# A nanobody against the helices of a NepR domain protein

An aspartate near the target's C terminus stood out in the binding site, hydrogen-bonded by neighboring serines of the starting nanobody. The target was an anti-sigma factor NepR domain-containing protein from Myxococcota. All structures and binding effects described here were computed, not measured.

Target sequence: MDQDPLDDVVRELLLERTQGLDGPRTAAFIDGWGSLMKLMRRVDLLMPAAPPEVLAALEAILRRIRQAQDRVLEDDD

Starting nanobody, numbered sequentially along its chain: QVQLQESGGGLVQAGGSLRLSCAVSGINVDNAIMYWYRQAPGKQRELVAIIKSSGTIEYADSAKGRFTISRDNTKNTVYLQMDNLKPEDTAVYYCNARIFGAHYWGQGTQVTVSS

That aspartate was target D70, held by binder S53 and S54 in CDR2. Binder D30, K52 and R98 formed salt bridges with target K38, E74 and D77, respectively. Binder F100 lay against a hydrophobic patch of target L14, L15, I30, V72 and L73. Substitutions below always refer to the binder.

## CDR2 and the acidic helix

When it came to D30N/S53N/S54T, predicted binding got far worse, and the variant could not be placed reliably. It removed the CDR1 charge that paired with target K38 and enlarged both serines at target D70. Either could have hurt.

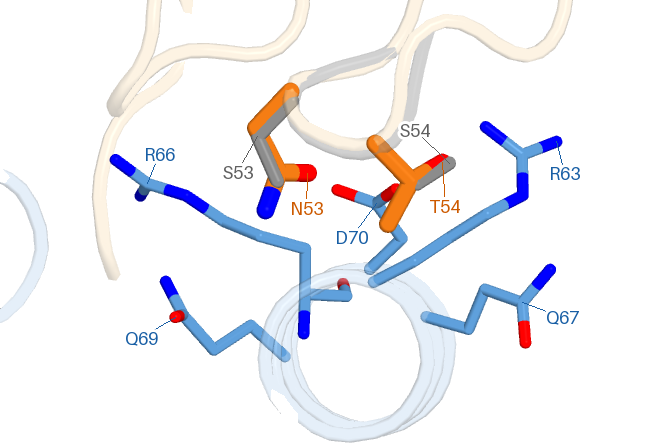
S54T and S53N laid onto the earlier design's pose near target R66, Q67 and D70, with old side chains gray, new ones orange and target residues blue. The close-ups each come from a single predicted structure, whose polar contacts are dashed; some don't hold up in repeat predictions, and the text doesn't count them.

Consider K52Q. Relative to the running best, still the starting design, predicted affinity was sharply lowered and the pose became uncertain. The lysine had lain against target D70 and E74, pairing with the latter. Glutamine is neutral, so this acidic stretch probably needed the positive charge.

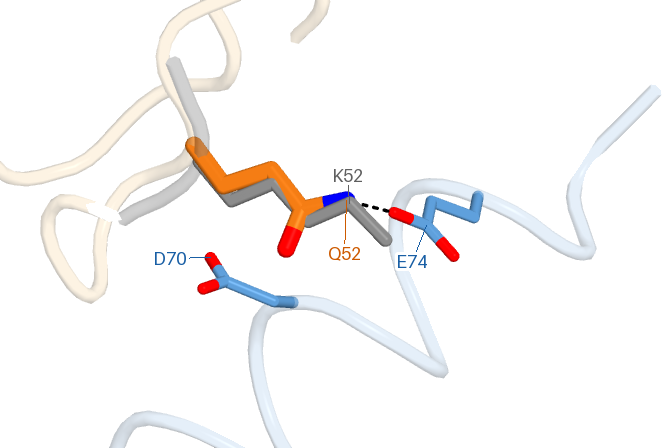
K52Q beside target D70 and E74.

## CDR1 and its neighboring loops

The model suggested that I27V/N31Y left affinity far lower than before, with no dependable pose. Binder I27 had rested on target A27, while N31 touched target I30 and hydrogen-bonded to R66. Valine has less reach and tyrosine needs much more room, but their effects were not separated.

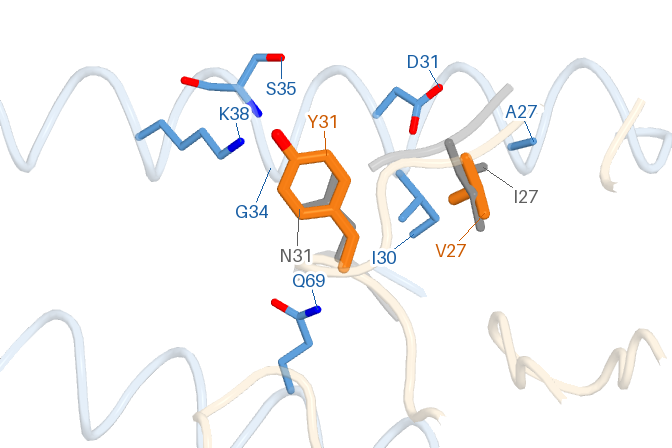
N31Y and I27V near target A27, I30 and D31.

Predicted affinity following N31Q/S53T/I99F turned out higher, making this the running best. The longer Q31 kept the asparagine's contacts and added a hydrogen bond to target Q69. T53 retained a hydroxyl and the bonds to target D70. In CDR3, F99 covered target T26 and A27 as isoleucine had, and also reached I30. Binder R98 gained contact with target E74, while I27 lost target A27 and K52 lost its packing on E74. No single substitution could be credited.

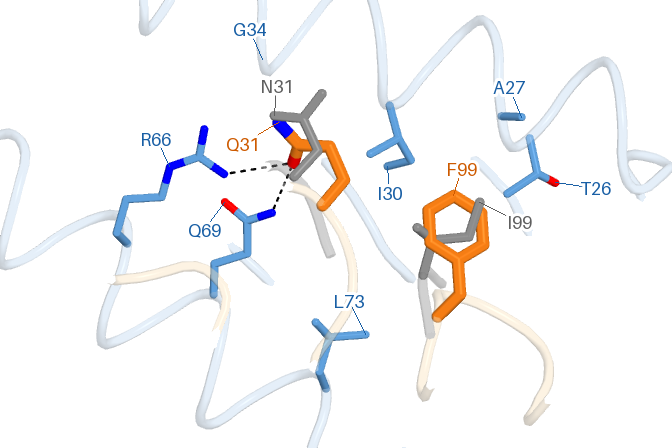
N31Q and I99F near target T26, A27, I30, R66 and Q69.

## The contacts at target D31 and D77

Introduced into the running best, N28G/R98K produced a large predicted loss in binding and left the pose unresolved. Binder N28 had hydrogen-bonded to target D31. R98 had lain along target L73 and E74, bonding to the E74 backbone and pairing with D77.

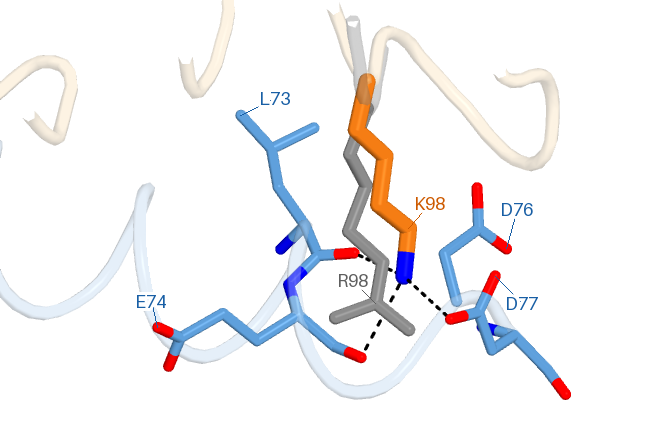
R98K near target L73, E74, D76 and D77.

As for R98K alone, predicted binding stayed about where it was, and arginine was retained. Lysine gave up target E74 and the D77 salt bridge, but kept L73 and hydrogen-bonded to the D76 backbone. Another long, positive side chain could apparently serve here.

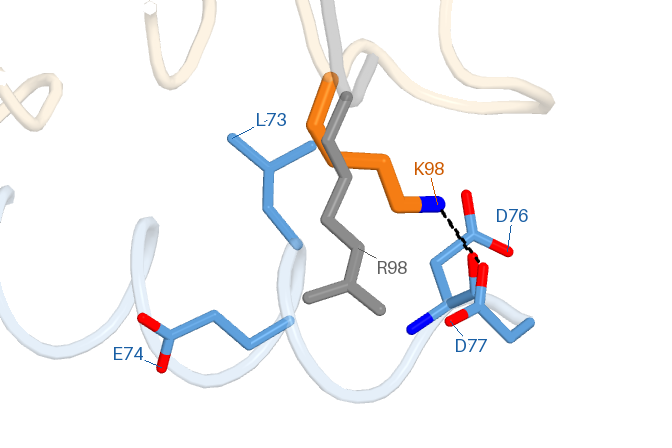
R98K with target L73, E74, D76 and D77.

Consider N28G alone. Against the running best, computed affinity was greatly lowered, with no trustworthy pose. Glycine removes the amide that had bonded to target D31 and loosens the backbone. In this background, it was enough to account for the paired variant's loss.

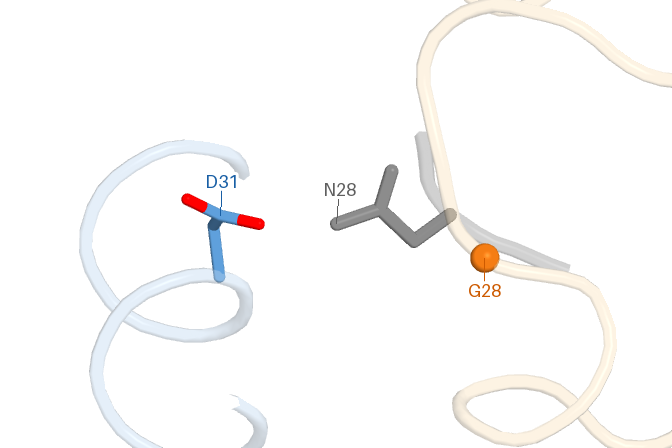
N28G beside target D31.

## The surface around target I30

The model suggested that Q31I/F99Y left affinity lower than before. Isoleucine, unable to make glutamine's hydrogen bonds to target R66 and Q69, packed against G34 and M37 instead. Y99 kept target I30 but lost T26 and A27. Binder D30 switched from target K38 to R41, N28 lost target D31, and F100 lost target L15. New contacts from binder K52 and T53 seemingly did not make up for this rearrangement.

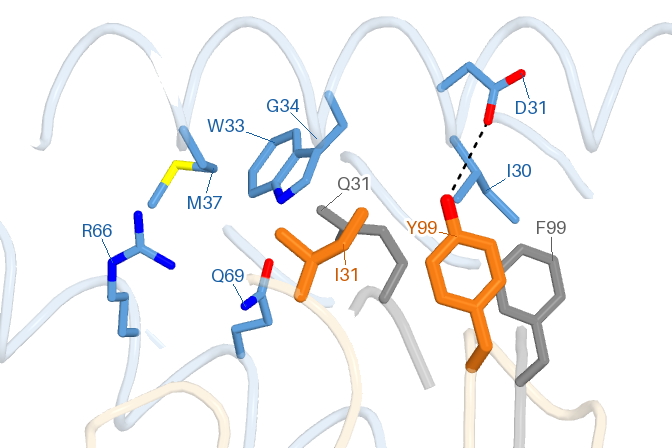
Q31I and F99Y near target I30, G34, M37, R66 and Q69.

## CDR3 and the side chains around target L73 and E74

Computed affinity following K52T/R98L/F100N turned out far lower, and no clear pose emerged. The charges facing target E74 and D77 were both gone, and a small amide replaced the ring on the hydrophobic patch. Each was a plausible cause.

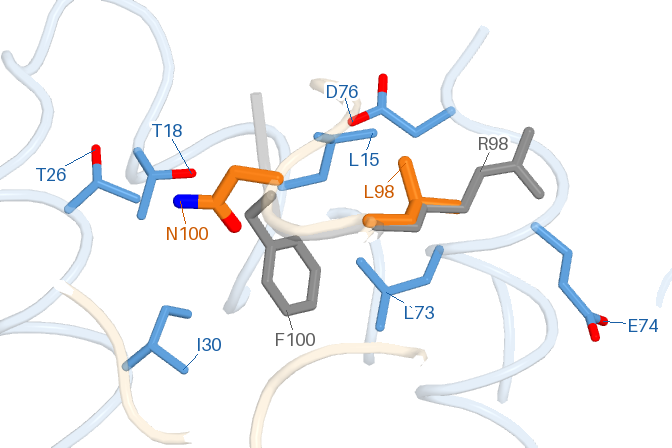
F100N and R98L laid onto the earlier design's pose near target L15, I30, L73 and E74.

Introduced into the running best, I33V/G101Q produced a steep predicted loss, without a reliable pose. Binder I33 in CDR1 had packed against target D70, L73 and E74, and the G101 backbone had bonded to target D76. Valine may have left a gap, or glutamine may have strained a turn suited to glycine.

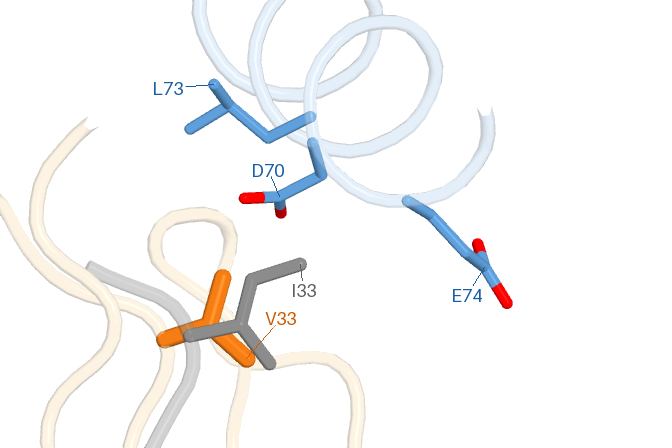
I33V beside target D70, L73 and E74.

With K52T/T53A/G101Y, predicted binding got much worse and the placement was again uncertain. The variant lacked the charge facing target E74 and a hydroxyl at target D70, and carried a bulky ring where glycine had approached target D76. The damage could not be apportioned.

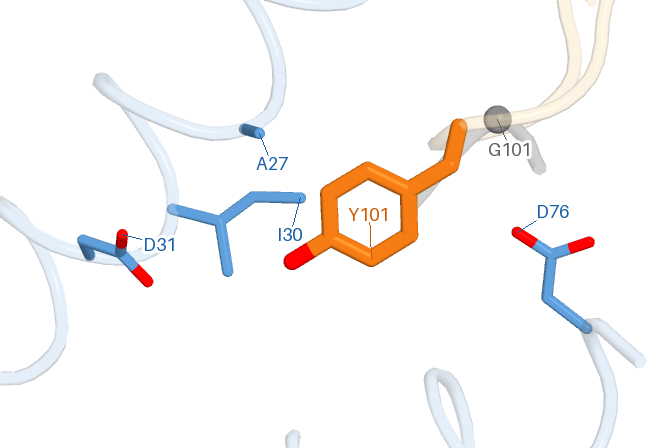
G101Y near target A27, I30, D31 and D76.

Consider K52N/R98Y. Relative to the running best, modelled affinity was heavily lowered, and no convincing pose was found. Neither replacement could form the salt bridges to target E74 and D77. As with K52Q, removing positive charge appeared ill suited to this acidic surface.

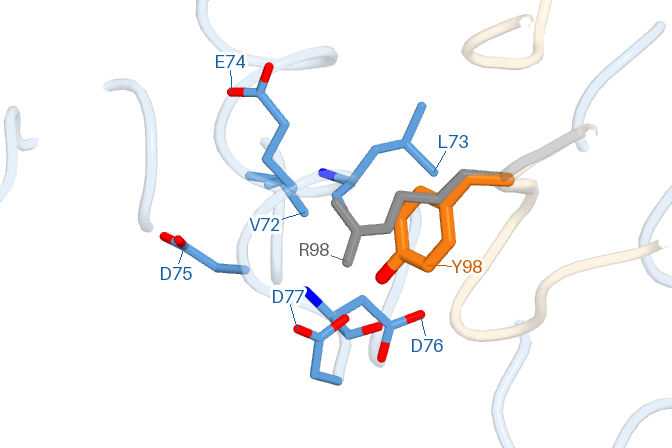
R98Y laid onto the earlier design's pose near target L73, E74 and D77.

## Where CDR1 and CDR3 met the target

The model suggested that Q31N/A102G left affinity higher than before, and this became the running best. The restored asparagine kept target I30 and R66 but lost Q69, while binder T53 gained packing on target R66. Neither alanine nor glycine at 102 touched the target consistently. The contacts did not clearly explain the gain, though glycine may have eased the shape of CDR3.

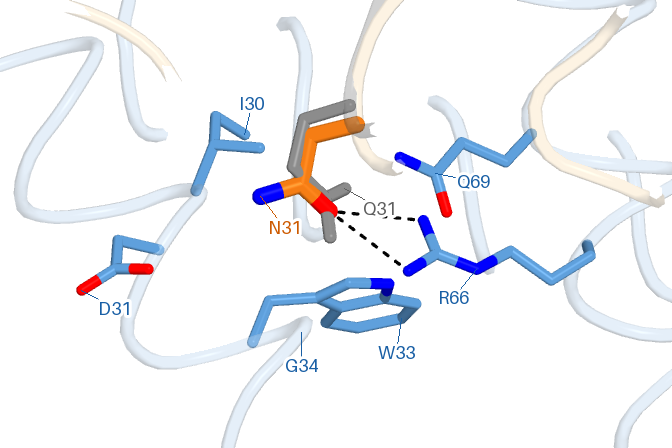
Q31N near target I30, R66 and Q69.

Predicted affinity following R98V/F99I/H103N turned out lower. V98 only grazed target L73, losing arginine's backbone bonds and salt bridge with D77. I99 kept target A27 and I30 but lost T26, and N103 lacked even histidine's faint contact with target D77. Binder F100 also lost target I30 and Q69. Thinner contact across CDR3 was the likely cause.

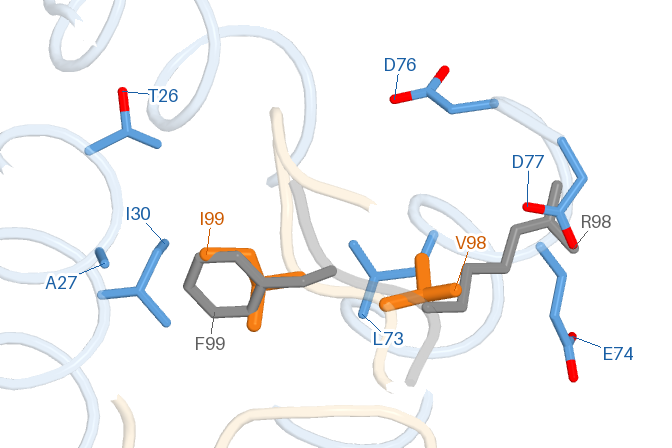
F99I and R98V near target T26, A27, I30, L73 and D77.

Introduced into the running best, I33M produced essentially no net change in predicted binding, and isoleucine stayed. The flexible methionine kept target L73 and E74 but lost D70. Binder I27 regained target A27, while T53 and R98 lost some packing, so the shifts may have cancelled.

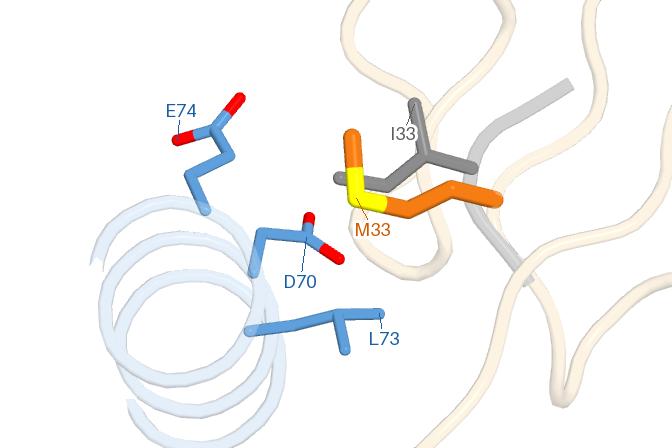
I33M beside target D70, L73 and E74.

When it came to N28G in this background, predicted binding got better, and the substitution was kept. G28 bonded to target D31 through its backbone, replacing the asparagine's bond. Binder N31 also bonded to target D31, and I27 packed against target A27 and I30, although N31 and F99 lost I30 and T53 lost packing on D70. The earlier background, where N28G had been costly, differed only in having Q31 and A102. Glycine may have let CDR1 resettle usefully only with N31, G102 or both present.

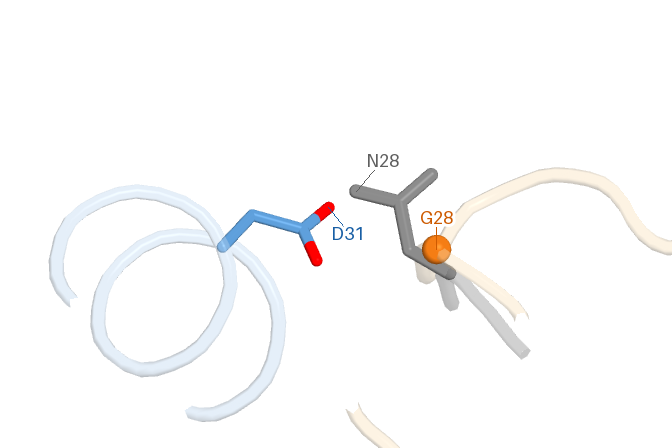
N28G next to target D31.

## What the target favored

That variant was the best overall, predicted to bind far better than the start through a confidently modelled interface. It carried N28G/S53T/I99F/A102G.

Final sequence: QVQLQESGGGLVQAGGSLRLSCAVSGIGVDNAIMYWYRQAPGKQRELVAIIKTSGTIEYADSAKGRFTISRDNTKNTVYLQMDNLKPEDTAVYYCNARFFGGHYWGQGTQVTVSS

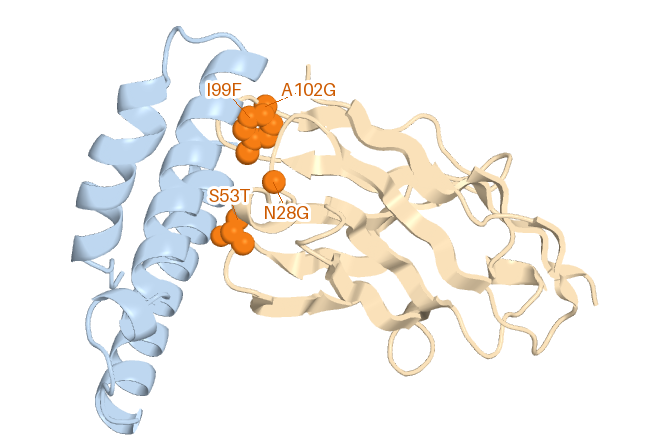
The final complex, target pale blue and binder pale orange, with side chains that differ from the start as orange spheres.

The predictions favored positive charge toward the target's acidic end: lysine at binder 52 for target E74, and arginine or lysine at 98. The best design kept small hydroxyl side chains at 53 and 54 for target D70, aspartate at 30 for target K38, and asparagine at 31 for target D31 and R66. Its hydrophobic contacts came from F100 on the leucine-rich patch, F99 and I27 around target A27, and I33 on target L73, where methionine also served. These preferences rested mostly on contacts and combined substitutions, with only positions 28, 33, 52 and 98 changed alone.

The predictions argued most directly against neutralizing K52. Variants with an uncharged 98, tyrosine or isoleucine at 31, a polar 100 or a side chain at 101 also fared poorly, always alongside other changes. Glycine at 28 was favored only in the company of N31 and G102.